The target is a DUF736 domain-containing protein from Alphaproteobacteria.

Target sequence: MMIGVFHSAQDSFTGQIRTLTLDAVVTLVPAPSNDSDNAPDWRVLLGDAETGSEIGAGWNRTGERAGAFVAVQIDDPAFAHPLRANLLRSMSRDDEHHLLWSRPTNRDRK

Starting binder: NEEEIEKAERRIREIMRQIAEAAKDNPDLREYYTREVRDGLRELRASGSATASEFRSLLQFALVMLDELEEELKQ

Predicted starting complex, target first:
Amino acid sequence: MMIGVFHSAQDSFTGQIRTLTLDAVVTLVPAPSNDSDNAPDWRVLLGDAETGSEIGAGWNRTGERAGAFVAVQIDDPAFAHPLRANLLRSMSRDDEHHLLWSRPTNRDRK
Amino acid sequence: NEEEIEKAERRIREIMRQIAEAAKDNPDLREYYTREVRDGLRELRASGSATASEFRSLLQFALVMLDELEEELKQ
């Protein structure tokens, strides 16, 4: 399910998530450097980069066929499971990216 | 442009076939890796206003699903 459109600017992505129950401005900013292999590459903020509350994280991924994308996880007390999505390029010159949500499975119980 | 949309859709359907074949012996795995691509394609077509950009993003997503499936099958 395509749940958002994002645009890149310098070192961030800003966009909006819209579903039946969600309507929020969301910004991805670079995460601080960390020695952990599992450390996120992105902080996900509700609102803008300056004042937004942290609601999740993102990890840079590279697929052999898919190329580069960002795996995104967002959590909320109202969610039964964290929202997991991929931030994907449209293969366009305008830096437009789409956020695609996948339904959780038992593998997503983390 | 409808020609670019149709090209992207043909590629998406080919990737879905590859996923289905690779996971043919595991119906739960096959459903997991195909459902959002299949549902996304139906939604984009039903909207009547979806762009080639949206279809290309769905194609990249289908490729992510195939990459992840193949990684899981290596285990």

All structures and binding outcomes here are computed predictions, not measurements.

## Mutant 1

The binder changes are Glu54 to Thr, Phe61 to Tyr, Met65 to Asn and Glu72 to Asp. The old residues respectively touch target Met2 and His98, rest on Leu88 and Leu100, graze Asn86, and pair with Arg107. If only better predicted binding earns a place, does this mutant qualify?

Prediction: It doesn't; binding drops sharply. No reliable complex emerges to show why, so the starting binder remains the parent sequence, the best design so far.

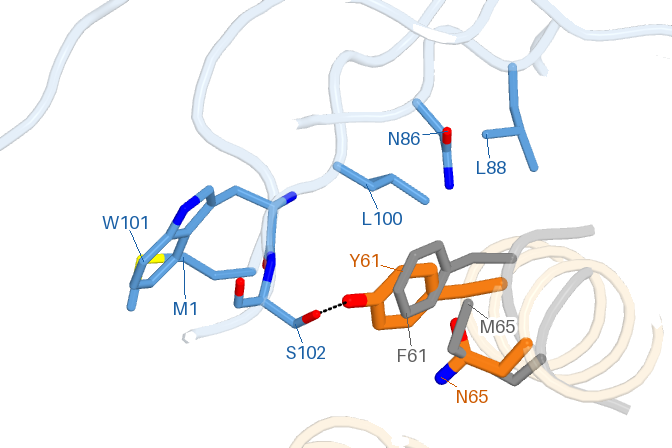
Phe61 to Tyr and Met65 to Asn near target Asn86, Leu88 and Leu100, with old side chains gray, new ones orange and target residues blue. These views use one predicted model apiece and draw its polar contacts as dashes; some don't hold up in repeat predictions, and the text doesn't count them.

## Mutant 2

Glu36 goes to Asn, Ser53 to Asp, Glu54 to Leu and Glu70 to Asp. Glu36 and Glu70 form salt bridges with target Arg103 and Arg65 respectively, Ser53 hydrogen-bonds to target Ser90, and Glu54 touches target Met2 and His98. Does predicted binding stay intact?

Prediction: Yes, and it improves, so all four changes carry forward. Asp53 hydrogen-bonds to target Ser90, Ser92 and the Met91 and Ser92 backbone, plausibly gripping this loop despite the target's like-charged Glu96 nearby. Leu54 and Asp70 keep the old partners, while Asn36 loses the salt bridge but still holds the target's Arg103 backbone.

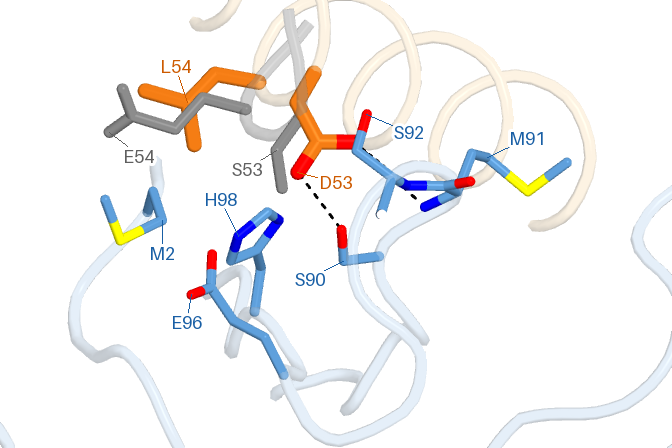
Ser53 to Asp and Glu54 to Leu near target Met2, Ser90, Ser92 and His98.

## Mutant 3

Asp53 goes to Thr, Leu54 to His, Val64 to Ser and Leu66 to Asp. The old residues respectively contact the target's Ser90 loop, Met2 and His98, Ala66 and Phe69, and Arg65. Is predicted affinity enhanced over the parent sequence?

Prediction: No, greatly diminished. The binder cannot be placed reliably, perhaps because hydrophobic packing and the loop-binding carboxylate disappear together.

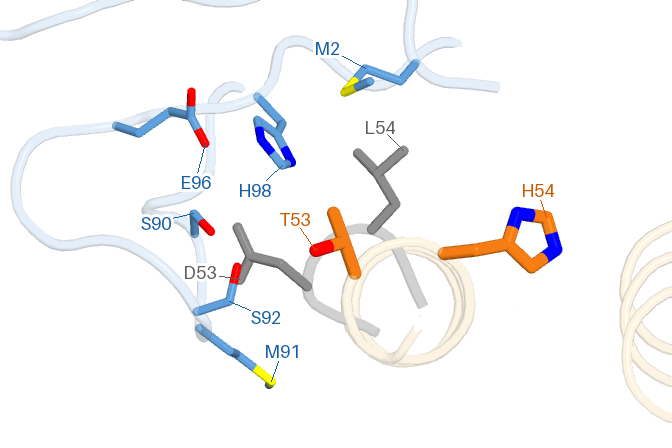
Asp53 to Thr and Leu54 to His near target Met2, Ser90 and His98.

## Mutant 4

Tyr32 goes to Trp and Val64 to Tyr. Tyr32 touches target Thr105 and bonds to the Arg103 backbone; Val64 sits against target Ala66 and Phe69. Does this give better predicted affinity than the parent sequence has?

Prediction: No, far poorer, with no convincing bound structure. Either larger ring may crowd the target.

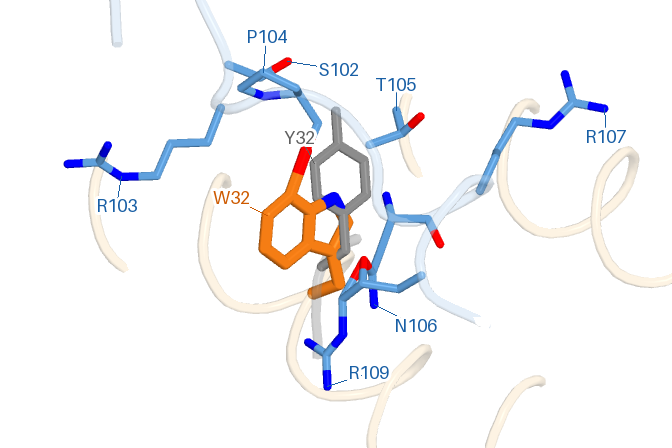
Tyr32 to Trp near target Arg103, Pro104 and Thr105.

## Mutant 5

Leu54 goes to Asn and Asp67 to Lys. Leu54 covers target Met2 and His98, while Asp67 pairs with target Arg65 and hydrogen-bonds to the backbone from Glu64 to Ala66. Is binding expected to strengthen, weaken or hold?

Prediction: It weakens severely, leaving the binder's position uncertain. Lysine cannot accept backbone hydrogen bonds and should repel target Arg65, though losing the leucine may also matter.

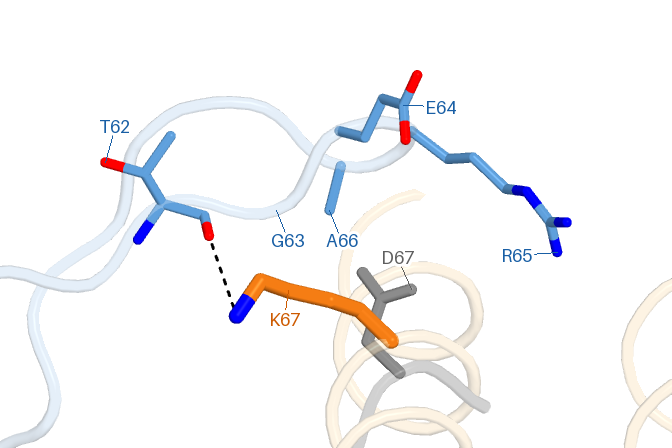
Asp67 to Lys near target Glu64, Arg65 and Ala66.

## Mutant 6

Glu43 goes to Ile and Arg56 to Asn. Glu43 lies against target Met1; Arg56 touches target Met91 and hydrogen-bonds to Ser92. Does this pair qualify as a predicted improvement?

Prediction: It does; binding goes up, and both changes join the parent sequence. Each new residue keeps its methionine contact, though the bond to target Ser92 goes. Isoleucine may suit a greasy methionine better than glutamate does, but either change could be responsible.

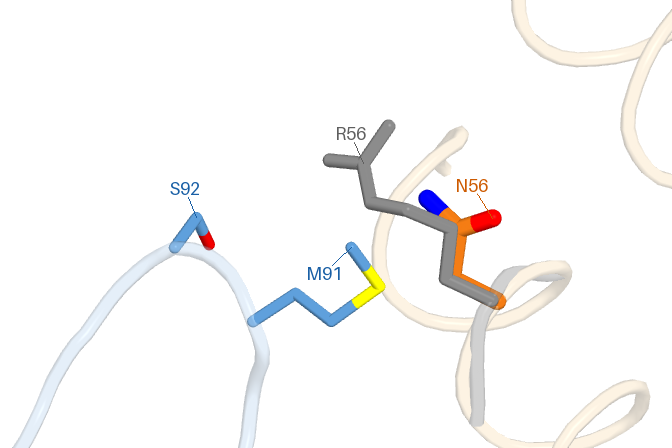
Arg56 to Asn near target Met91 and Ser92.

## Mutant 7

Tyr32 goes to Gln, Ser57 to Tyr, Leu66 to Asp and Asp67 to Ser. Tyr32 now grazes target Pro104, Ser57 hydrogen-bonds to target His98, and Leu66 and Asp67 engage the target's Arg65 loop. Does modelled binding survive intact?

Prediction: No, it is badly impaired, and no dependable complex forms. Crowding at target His98 and losing Asp67's bonds are both plausible causes.

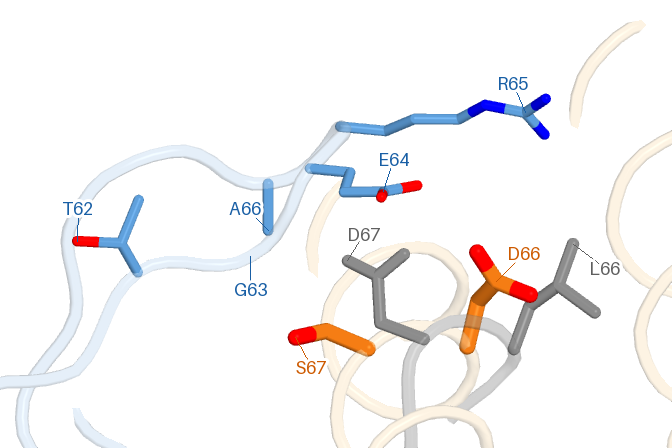
Asp67 to Ser and Leu66 to Asp near target Glu64, Arg65 and Ala66.

## Mutant 8

Phe55 goes to Tyr and Gln60 to Arg. Phe55 has no lasting target contact, while Gln60 touches target Leu88 and bonds to the Ala66 backbone. Does this mutant show enhanced predicted affinity?

Prediction: No, comparable, so the parent sequence stays. Tyr55 remains off the interface. Arg60 adds bonds to the target's Ala68 and Arg89 backbone, a reminder that extra hydrogen bonds need not bring a gain.

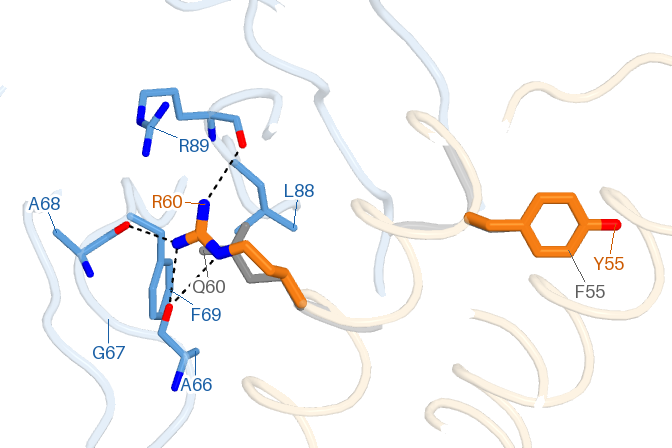
Gln60 to Arg and Phe55 to Tyr, with target Ala66, Ala68, Leu88 and Arg89.

## Mutant 9

Arg35 goes to Gln and Asp53 to Trp. Arg35 leans on the target's like-charged Arg103, and Asp53 holds its Ser90 loop. Is computed affinity better than the parent sequence's?

Prediction: No, much poorer. Gln35 still touches target Arg103, but Trp53 lies against target Met2 and His98 instead of bonding to the loop. That loss probably outweighs any relief from charge repulsion.

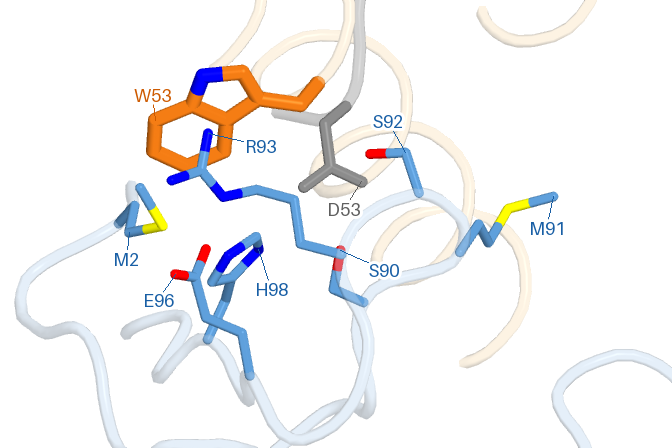
Asp53 to Trp near target Met2, Ser90, Ser92 and His98.

## Mutant 10

Ile43 goes to Val and Asp70 to Gln. Ile43 rests on target Met1, and Asp70 pairs with target Arg65. Would you expect these changes to strengthen, weaken or preserve binding?

Prediction: They preserve it, and are not kept. Both new residues only brush their partners, suggesting that neither contact is essential.

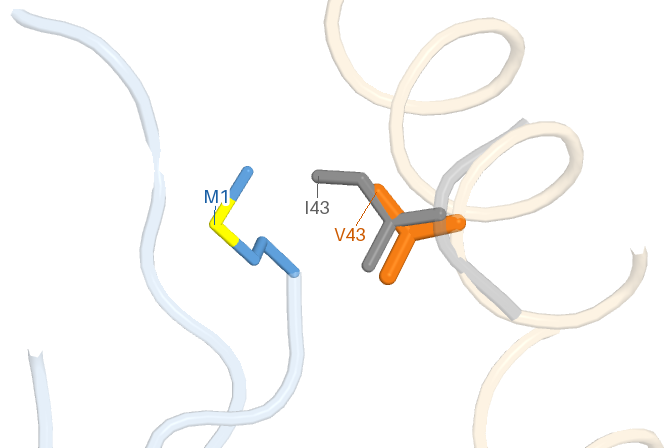
Ile43 to Val beside target Met1.

## Mutant 11

Ile43 goes to Val, Asp53 to Lys, Phe61 to Ala and Leu63 to Gly. The old residues respectively meet target Met1, the Ser90 loop, Leu100 and Trp101, and Arg65 and Ala66. Does this mutant make the cut for better predicted binding?

Prediction: It doesn't; binding falls steeply, with no trustworthy placement. Val43 is tolerated in mutant 10, so the charge reversal and lost hydrophobic bulk are likelier causes.

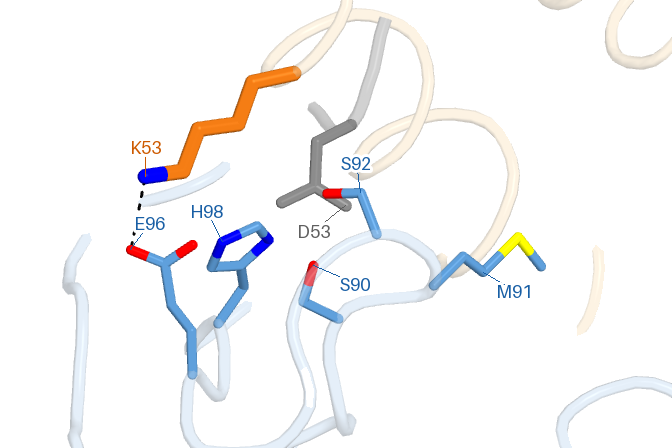
Asp53 to Lys near target Ser90, Ser92 and Glu96.

## Mutant 12

Leu29 goes to Tyr and Asp53 to Leu. Leu29 skims target Arg107, while Asp53 bonds to the target's Ser90 loop. Is predicted binding left intact?

Prediction: No, it suffers heavily. Tyr29 finds no stable partner, Leu53 settles against target Met2, Arg93 and His98, and binder Arg35 and Asp39 lose target Arg103. Leucine roughly matches aspartate's size, so the missing polar group seems the problem.

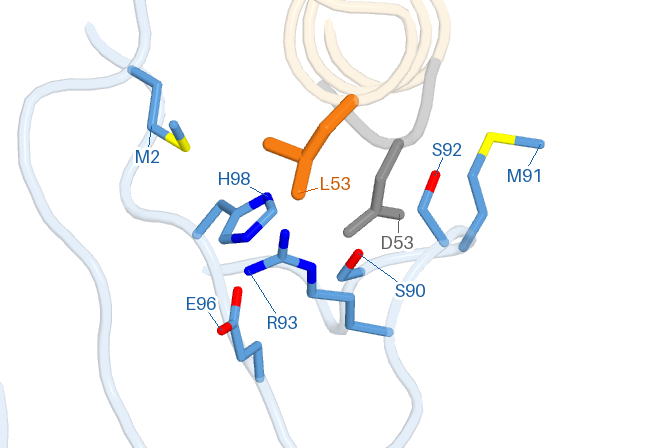
Asp53 to Leu near target Met2, Arg93 and His98.

## Mutant 13

Asn36 returns to Glu and Asp53 to Ser. Asn36 contacts target Ser102 and Arg103, and Asp53 grips the target's Ser90 loop. Is modelled affinity enhanced?

Prediction: No, strongly diminished. Glu36 regains its salt bridge to target Arg103 as binder Asp39 loses its own. Ser53 bonds only to target Ser90, suggesting that a hydroxyl cannot replace the carboxylate.

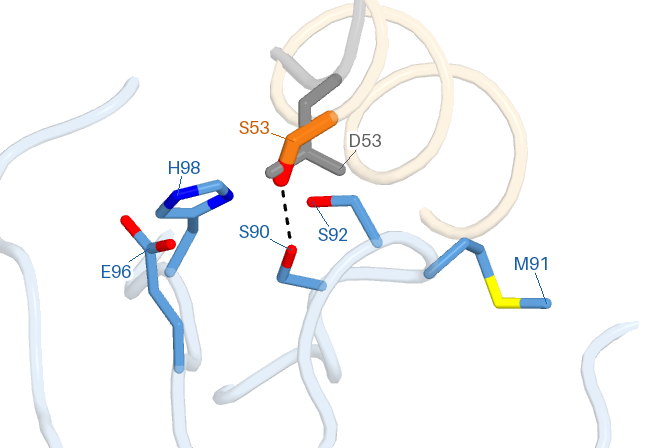
Asp53 to Ser near target Ser90, Met91 and Ser92.

## Mutant 14

Arg35 goes to Tyr, Asp39 to Trp, Phe61 to Val and Leu63 to Phe. Arg35 and Asp39 meet target Arg103, Phe61 covers target Leu100 and Trp101, and Leu63 touches target Arg65 and Ala66. Does predicted affinity beat the parent sequence's?

Prediction: No, it is far poorer. Tyr35 and Phe63 keep the old partners, but Trp39 forfeits a salt bridge and Val61 reaches only target Leu100. Binder Asp53 also loses some loop bonds, hinting that the helix sits differently.

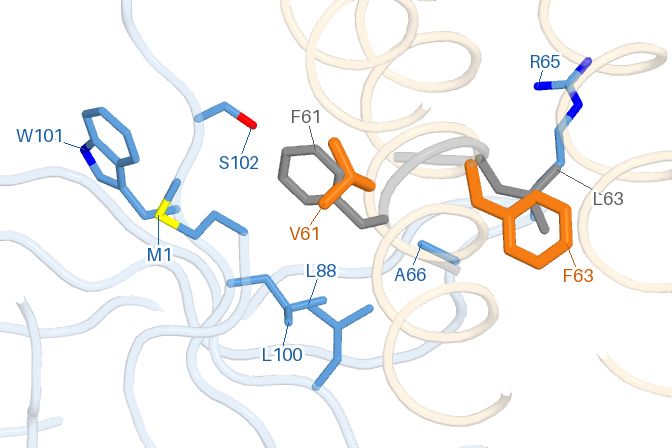
Phe61 to Val and Leu63 to Phe near target Arg65, Ala66, Leu100 and Trp101.

## Mutant 15

Asn36 goes to Gln, Ile43 to Glu, Asp53 to Ser and Asp70 to Glu. Their respective target partners include Arg103, Met1, the Ser90 loop and Arg65. Is binding estimated to strengthen, weaken or hold?

Prediction: It weakens greatly. Gln36 and Glu70 keep their arginine contacts, but Glu43 and Ser53 only graze the target, making them the likelier causes.

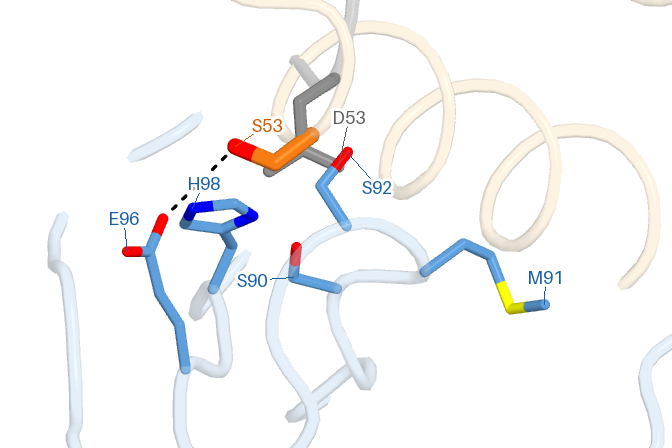
Asp53 to Ser near target Ser90, Ser92, Glu96 and His98.

## Mutant 16

Tyr32 goes to Thr and Asp70 to Leu. Tyr32 lightly touches target Pro104, and Asp70 pairs with target Arg65. Does this qualify as a predicted gain?

Prediction: It doesn't; binding is flat, and the parent sequence stands. Thr32 rests on target Thr105, while Leu70 hardly reaches target Arg65. Again, that salt bridge looks dispensable.

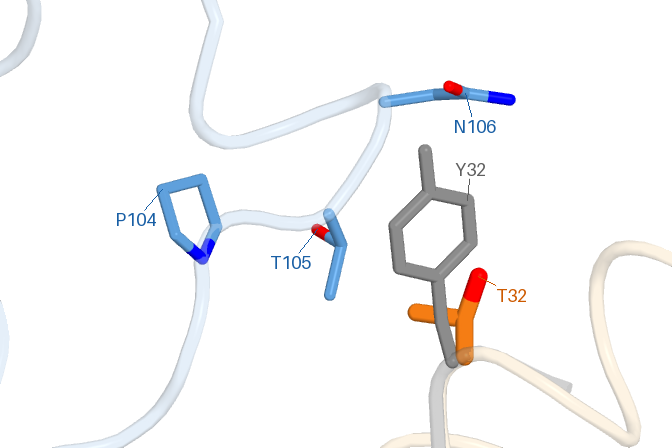
Tyr32 to Thr near target Pro104 and Thr105.

## Mutant 17

Asn56 goes to Asp, Phe61 to Tyr, Asp70 to Ala and Glu72 to Pro. The old residues respectively contact target Met91, Leu100 and Trp101, Arg65 and, faintly, Arg107. Does computed binding remain intact?

Prediction: No, it is severely impaired, with no credible bound arrangement. As in mutant 1, Tyr61 may bring a hydroxyl onto a hydrophobic patch, though the new charge or a helix-breaking proline could also hurt.

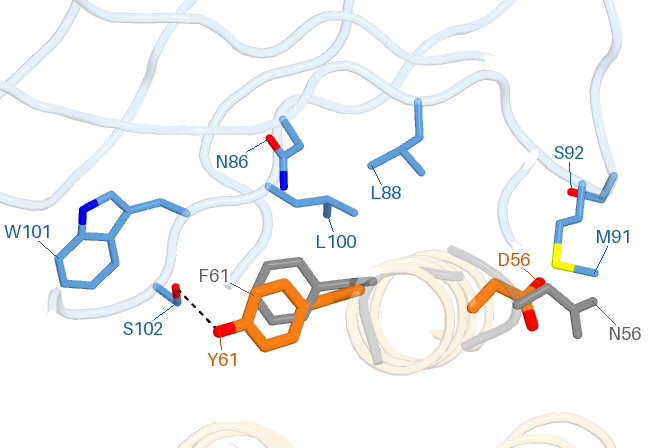
Phe61 to Tyr and Asn56 to Asp near target Met91, Leu100 and Trp101.

## Mutant 18

Leu58 goes to Gln and Gln60 to His. Leu58 brushes target Leu100; Gln60 touches target Leu88 and bonds to the Ala66 backbone. Is predicted affinity enhanced over the parent sequence?

Prediction: Yes, enhanced, and both changes are kept. His60 retains those contacts and also presses against target Ala66, while Gln58 only skims target Met1 and Leu100. The flat ring may fit more snugly, though its effect is not isolated.

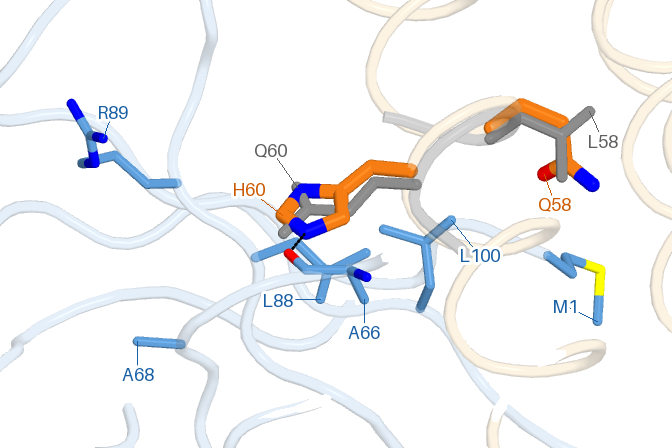
Gln60 to His and Leu58 to Gln near target Ala66, Leu88 and Leu100.

## Mutant 19

Arg13 goes to Glu and Gln18 to Glu. Both sit in the binder's first helix, without consistent target contact. Do they give better predicted affinity?

Prediction: No, about equal, so neither is kept. The glutamates also stay clear of the target, which probably explains the tie.

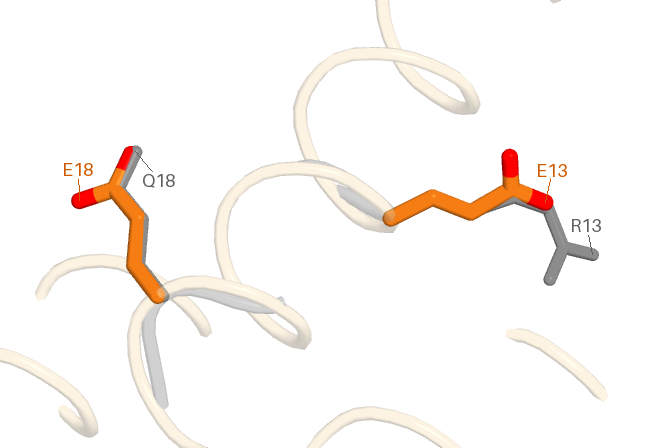
Gln18 to Glu and Arg13 to Glu, with no target residue close enough to show.

## What this target wants

The best design is mutant 18, which also carries the changes from mutants 2 and 6 and is predicted to bind far better than the start.

Final binder: NEEEIEKAERRIREIMRQIAEAAKDNPDLREYYTRNVRDGLRILRASGSATADLFNSQLHFALVMLDELDEELKQ

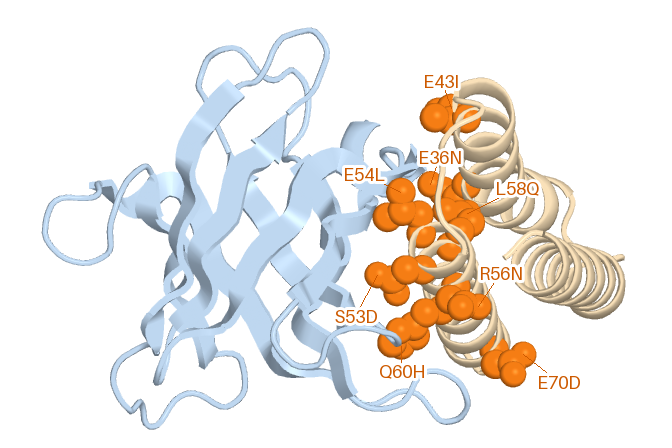
The final complex, with the target pale blue, the binder pale orange and side chains that differ from the start as orange spheres.

The predictions favor a third helix that holds two target loops with aspartates. Binder Asp53 hydrogen-bonds to the target's Ser90 loop, and every mutant replacing it fares far worse, whether with Ser, Thr, Leu, Trp or Lys. Binder Asp67 engages target Arg65 and the surrounding backbone, and mutants with Lys or Ser there also fall sharply. All carry other changes too, so these roles are inferred.

Between the aspartates, the favored design has close-fitting side chains: Leu54 on target Met2, Asn56 on target Met91, a small Ser57 bonding to target His98, and His60 on target Ala66 and Leu88. Hydrophobic Phe61 covers target Leu100, while Leu63 and Val64 meet the target around Ala66. From the second helix, Asn36 and Asp39 offer polar partners to target Arg103, and Ile43 offers a nonpolar surface to target Met1.

The predictions argue against losing either loop-binding aspartate, and suggest caution about replacing Phe61, enlarging Ser57, or making Val64 bulky or polar. Binder position 70 appears forgiving, and the changes tried away from the interface bring no predicted gain.